Substitutions in a minibinder against a nuclear transport factor 2 family protein

The binder covers a surface of strands, helices and loops where aromatic and aliphatic side chains lie among acidic ones. That surface belongs to a nuclear transport factor 2 family protein from Bacteroidota. All structures and binding outcomes described here are computed predictions, not measurements.

Target sequence: MKNLTVALFLLACRLSFAQTTTTDTLAVHSIEGIVNQGFEMLSNINGDISNLDRMRELYLPDARFTILYHPNDSFPVAYESVSLNEFFEYMKEEHEYYEKGFVQYEIGKVINEYNGIANVFQSFYAKDSDNEEARGISSYQLIYFDDRWWISDVLWTANTNGVKIPEKYLTNQKDNATKPTR

Starting binder, 70 residues: MKEKIKKRVLEKIEKKFGKPLAKYNNVEKLSKPMPIFKFVALYDKNGKPHVIALTHKELEVLKELIKELQ

Computed backbone of the complex, before any changes:
């Protein structure tokens, strides 16, 4: 009887996961889901880009993608900002370069949510095809609308100027207004 | 594809800095690994760096264009 109960529980969990993946090629029903899928899309730029047009659906049509660069005191701070269309065109163009060994993974994620808006600081590790390494933060702005989450903006930067990533962004956390205790 | 990227690189430089590529001497990649963009310095005749974001393909095309102008 115990073994049958455990087997039924494991089967139910498996069927639940299968239905979720079958009905949701877009992981838009949780903040973590949509952010993870957007991040995984960038990681798959060195693998399979056949779903890039579908992955555009994670984002509001007017979404912007902005990178900030602070090299050091010898060079000016710079930025680049592109539209959703421009970002995805660049991803298609860059695919072959990133196939050669670009690696990216999440270190940690802090989620803040209030009443259908959210923000996420996601720390990442990256290594490009030249074997140079970096760590940084991606910042996501999100809205809940039409029964799903949407990414409205993405910002990112790396620690190229020696500014340490604060420890609070190196662990997984969800918004918590009670955090001030000692 | 290469001619499209070449035109885009030349246009980005002139739009960003207000001067054509021929006014700059060399290019240096500055950035560490980041998705999509590399940041590079274009050095003017006085040795002052001007920073712009380029994709990997745009940077490769820019390096070729600078060789042709040298």
């Amino acid at each position: 009887m115990k073994n049958l109960t455990v087997a039924l529980f494991l089967l139910a969990c498996r069927l639940s996961f299968a239905q979720t993946t079958t009905t949701d090629t877009l992981a838009v029903h949780s903040i973590e889901g949509i952010v993870n899928q957007g991040f995984e899309m960038l990681s798959n730029i060195n693998g399979d880009i056949s779903n890039l047009d579908r992955m555009r659906e994670l984002y509001l049509p007017d979404a912007r993608f902005t990178i900030l660069y602070h090299p050091n005191d010898s060079f000016p701070v710079a930025y680049e900002s592109v539209s959703l269309n421009e970002f995805f065109e660049y991803m298609k163009e860059e695919h072959e370069y990133y196939e050669k060994g670009f690696v990216q993974y999440e270190i940690g994620k802090v989620i803040n949510e209030y009443n259908g808006i959210a923000n996420v600081f996601q720390s990442f590790y990256a290594k490009d095809s030249d074997n140079e390494e970096a760590r940084g933060i991606s910042s996501y702005q999100l809205i809940y609308f039409d029964d799903r989450w949407w990414i409205s903006d993405v910002l990112w930067t790396a620690n190229t100027n020696g500014v340490k990533i604060p420890e609070k962004y190196l662990t997984n956390q969800k918004d918590n207004a009670t955090k001030p205790t000692r | 594809m290469k001619e499209k990227i070449k035109k885009r690189v030349l246009e980005k430089i002139e739009k960003k800095f207000g001067k054509p590529l021929a006014k700059y001497n060399n290019v240096e990649k500055l950035s560490k690994p980041m998705p999509i963009f590399k940041f590079v310095a274009l050095y003017d005749k006085n040795g002052k760096p001007h920073v712009i974001a380029l994709t990997h393909k745009e940077l490769e095309v820019l390096k070729e264009l600078i060789k042709e102008l040298q």

Each design makes substitutions in the incumbent, the best binder so far.

1. True or false: K38F+H56S binds less tightly than the starting binder. False; predicted binding is roughly equal. On the binder's second strand, F38 still rests against target Y97 but gives up the salt bridge to target D128. In the second helix, S56 adds a hydrogen bond to target E94. Neither substitution is kept.

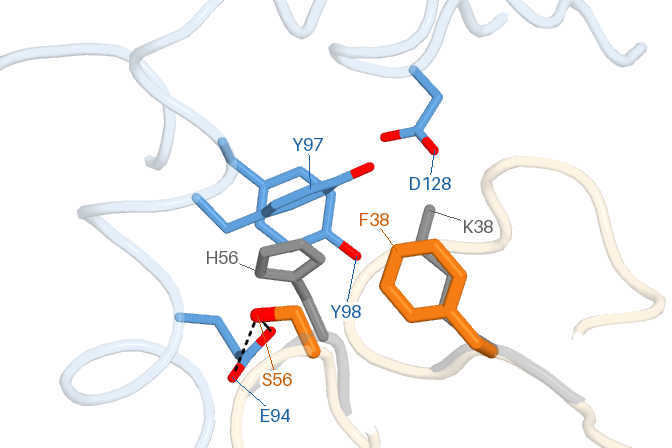
K38F+H56S near target E94, Y97 and D128, with old side chains gray, new ones orange and target residues blue. Dashes in these pictures mark polar contacts in a single prediction; the text follows the consensus of the predictions, so the two can differ.

2. True or false: F37Y+A53K would boost affinity. False; predicted affinity falls, and the pair is dropped. In the binder's central loop, Y37 gains a hydrogen bond to target Y90 but loses target I67, V82 and W156. On the third strand, K53 forms a salt bridge with target E80. The lost nonpolar packing may outweigh these polar gains.

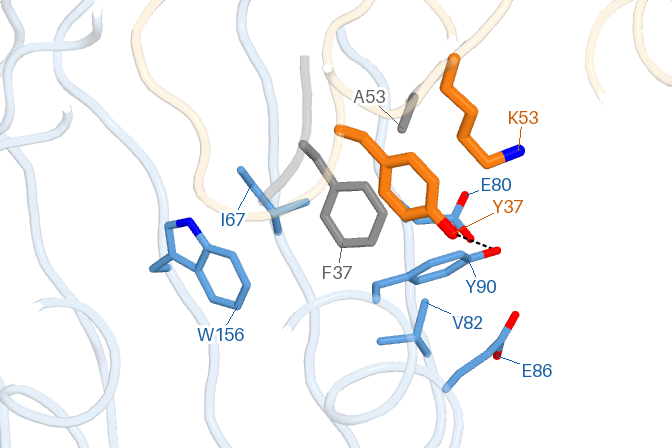
F37Y+A53K among target I67, E80, V82, Y90 and W156.

3. Does K32S strengthen the binder's hold? Yes, modelled binding is stronger. This loop residue trades contact with target T160 for target Y69. Elsewhere, binder K16 gains a salt bridge to target E80, while binder L30 loses its backbone hydrogen bond to target Y69. A smaller side chain may let the loop settle better. This design becomes the incumbent.

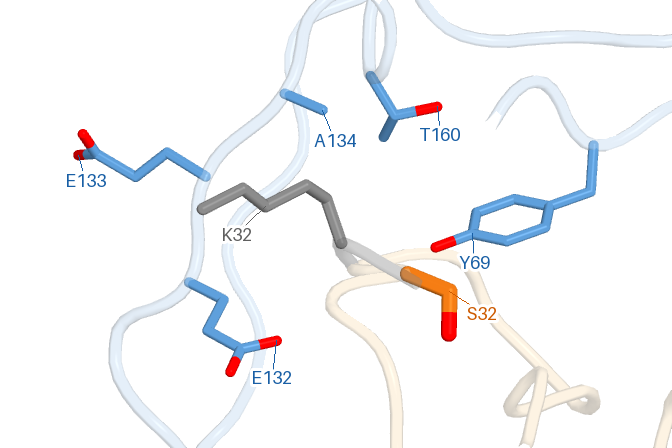
K32S near target Y69, E132 and T160.

4. True or false: K38Y binds less tightly than the incumbent. False; the two are predicted to bind about equally, so K38 stays. Tyrosine still lies against target Y97 and now hydrogen-bonds to it, but cannot keep lysine's salt bridge with target D128.

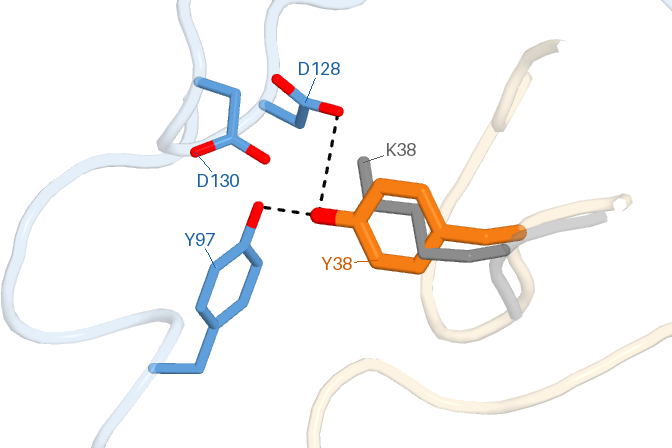
K38Y beside target Y97, D128 and D130.

5. Would K12R+K16Q boost affinity? No, computed affinity goes down, and both first-helix lysines stay. R12 gains a salt bridge to target E80, while Q16 loses its own, along with a hydrogen bond to the backbone of target Y79. Since the acid merely changes partners, the contacts do not clearly explain the decline.

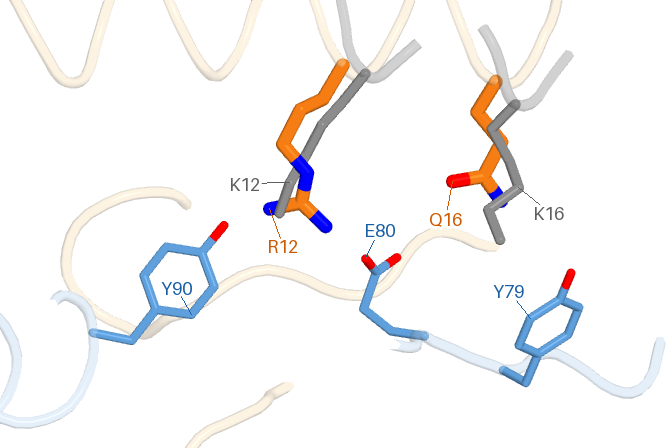
K12R+K16Q near target Y79, E80 and Y90.

6. Does M34E+P35F tighten the hold? No, predicted binding stays roughly where it was. In the central loop, E34 hydrogen-bonds to target W156 and the backbone of target A158. F35 keeps proline's partners, target L42 and F102, and adds target I45, F87, M91 and Y98. The cost of burying a charge might offset that extra packing. The incumbent stands.

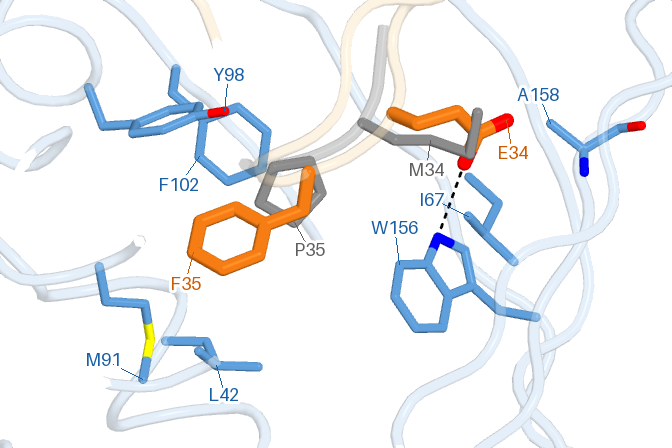
M34E+P35F among target L42, M91, Y98, F102 and W156.

7. True or false: Y43I+E58R binds less tightly. False; modelled binding is about equal, and neither is adopted. Strand position 43 has little contact either way. In the second helix, R58 forms salt bridges with target E89 and E93, but binder R8 loses its bridge to that same E93 and binder T55 leaves target E94, suggesting an even trade.

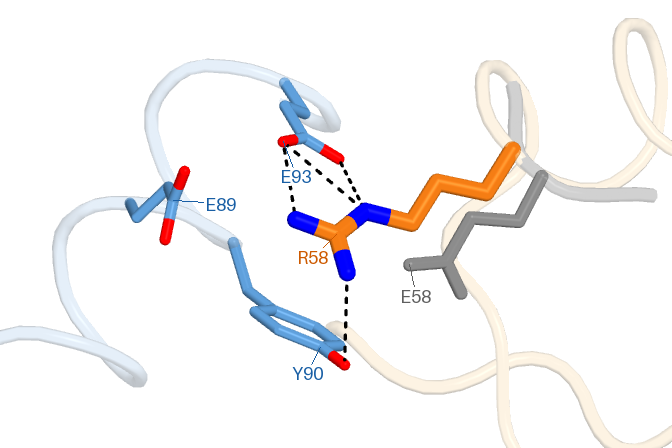
E58R beside target E89, Y90 and E93.

8. True or false: T55V+K57R would raise affinity. False; expected affinity stays level, so the incumbent remains. Just before the second helix, V55 still touches target Y90 and E94 but lacks the hydroxyl that bonded to the latter. R57 lets go of target E93 while keeping its backbone hydrogen bond to target E94.

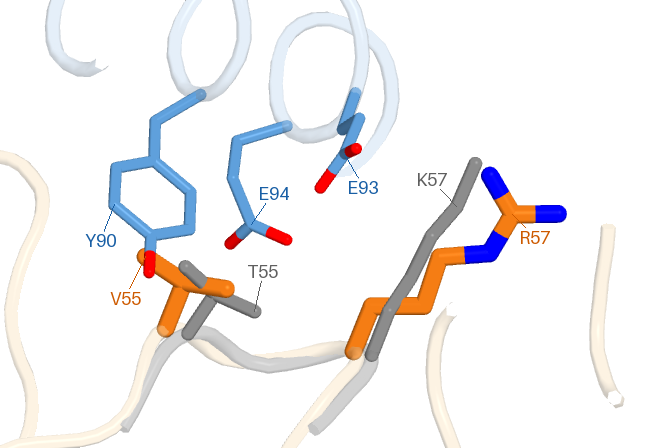
T55V+K57R near target Y90, E93 and E94.

9. Does L30H+H56E strengthen binding? No, it is predicted to weaken it, and is set aside. On the first strand, H30 keeps target F75 but loses target Y69. E56 gives up side-chain hydrogen bonds to target E94 and Y97 and brings negative charge near target D128 and D130. Repulsion is plausible, though either substitution could be responsible.

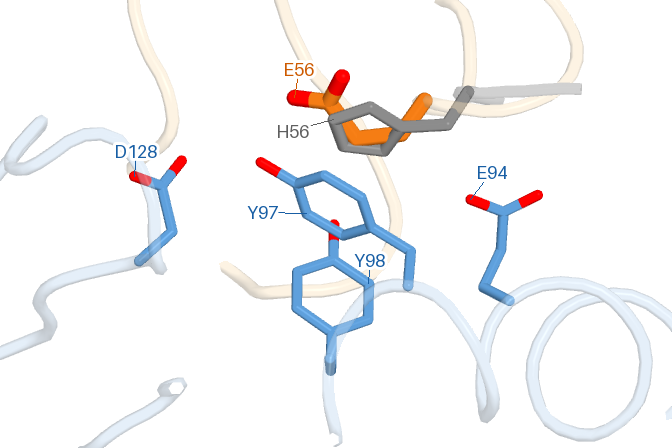
H56E near target E94, Y97 and D128.

10. True or false: F39A binds less tightly than the incumbent. False; computed binding is much the same. Removing this second-strand ring loses target I67 and A78, leaving only target Y69. Binder M34 gains contact with target Y69 and F124, perhaps compensating. F39 is retained.

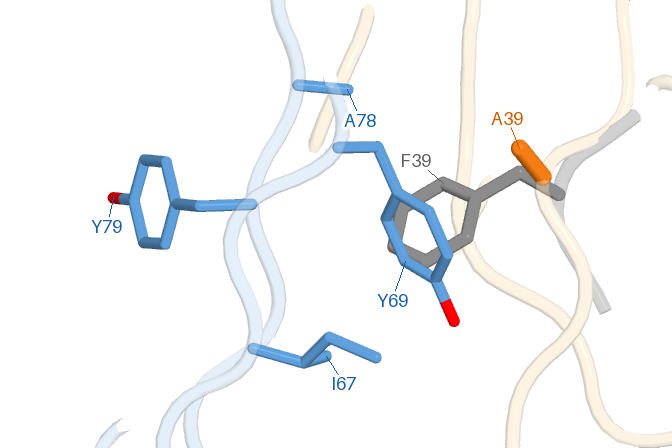
F39A beside target I67, Y69, A78 and Y79.

11. Would K38N increase affinity? No, predicted affinity holds level, and the incumbent is unchanged. Asparagine loses target Y97 and D128 and finds no lasting partner. Together with the phenylalanine and tyrosine designs, this suggests that binder position 38 contributes little.

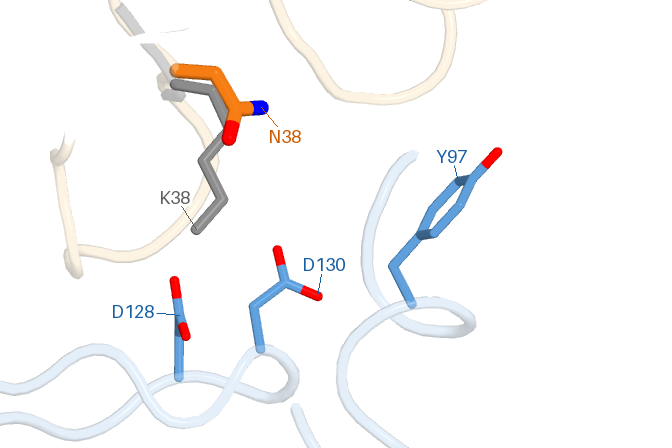
K38N near target Y97, D128 and D130.

12. Does K12F+F37H strengthen the hold? No, modelled binding gets weaker, so neither is kept. F12, like the lysine before it, only grazes the target. H37 stays against target E80 and Y90 but loses target I67 and V82, whose nonpolar side chains probably suit phenylalanine better than a polar ring.

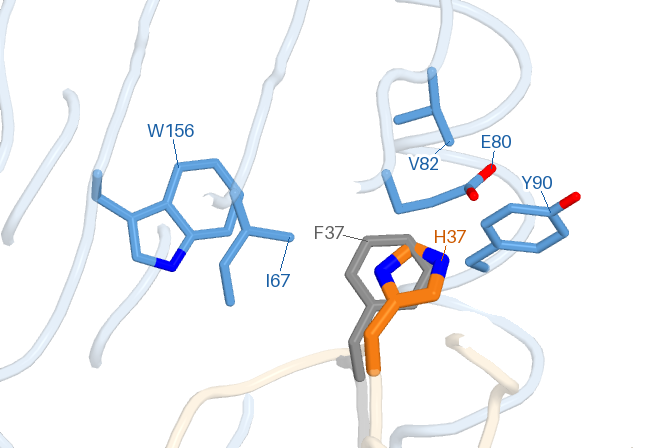
F37H among target I67, E80, V82 and Y90.

13. True or false: L30W+K57N binds less tightly. False; the prediction is about even. W30 covers target Y69 and F75 as leucine does, so a larger hydrophobic group appears to fit. N57 preserves the hydrogen bond to the backbone of target E93 and adds side-chain contact with target E94. The incumbent stays.

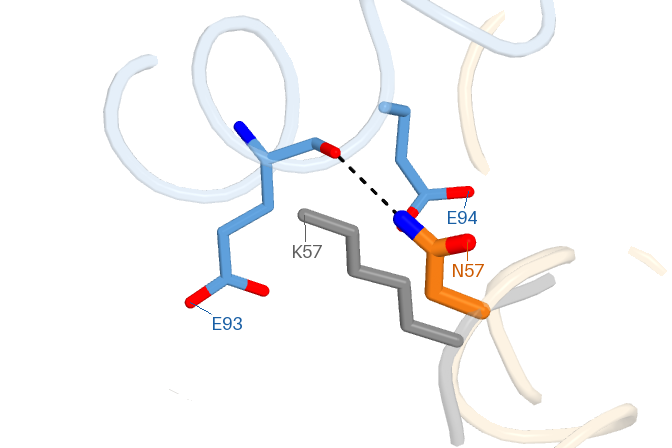
K57N beside target E93 and E94.

14. True or false: F37Y+A53R would boost affinity. False; computed affinity drops, and the pair is discarded. Y37 retains only target Y90, losing target I67, E80 and V82, while R53 touches that E80 without a salt bridge. A more polar ring at position 37 again accompanies a decline, although it is never changed alone.

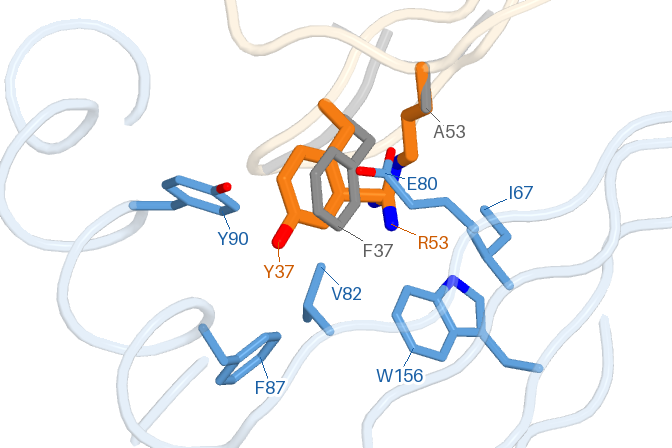
F37Y+A53R among target I67, E80, V82 and Y90.

15. Does S31G+M34Q strengthen binding? Yes, predicted binding tightens, and this becomes the incumbent. G31 keeps the backbone hydrogen bond to target Y69. Q34 leaves methionine's site by target I67 and A158 to lie against target A126 and A134, hydrogen-bonding to target D128 and the backbone of target E132. Binder P33 now meets target I67, Y69 and T157. The rearranged loop may fit better, but neither substitution can take sole credit.

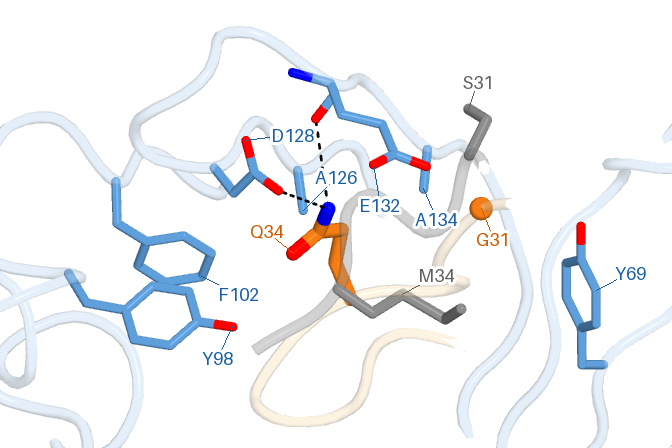
S31G+M34Q near target Y69, A126, D128, E132 and A134.

16. True or false: N26R+T55S binds less tightly than the incumbent. False; it is predicted to bind more tightly, and both are kept. First-strand position 26 has no stable target contact before or after, and S55 repeats threonine's contacts with target Y90 and E94. Elsewhere, binder I5 and E58 gain packing against target E93 and Y90 respectively, but the contacts leave the cause unclear.

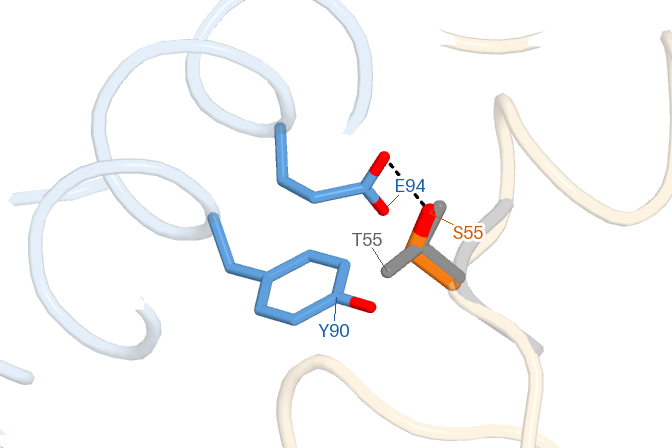
T55S beside target Y90 and E94.

The best design carries N26R+S31G+K32S+M34Q+T55S and is predicted to bind far better than the start, with a confidently modelled interface.

Final sequence: MKEKIKKRVLEKIEKKFGKPLAKYNRVEKLGSPQPIFKFVALYDKNGKPHVIALSHKELEVLKELIKELQ

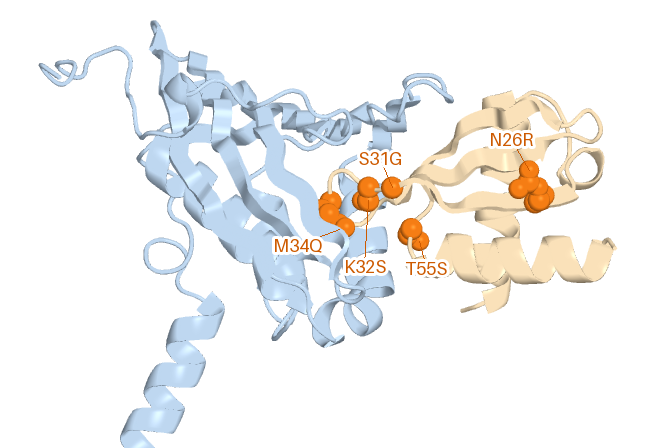
The whole final complex, with the target pale blue, the binder pale orange and side chains that differ from the start as orange spheres.

The predictions favor a binder whose central loop carries much of the interface, with small residues at 31 and 32, glutamine at 34 reaching target D128, and nonpolar P33, P35, I36 and F37 against the target's hydrophobic side chains. Of the gains, only K32S is isolated. On one flank, a hydrophobic residue at 30 covers target Y69 and F75. On the other, binder residues 55 to 57 hydrogen-bond to target E94, with serine at 55 favored in company with arginine at 26.

Binder positions 38 and 39 tolerate change, and extra contacts from 35 or 58 bring no predicted gain in the pairs tried. The changes to avoid, each seen only in paired substitutions, are a polar ring at 37, an acid at 56 together with histidine at 30, and replacing the first-helix lysines as in K12R+K16Q.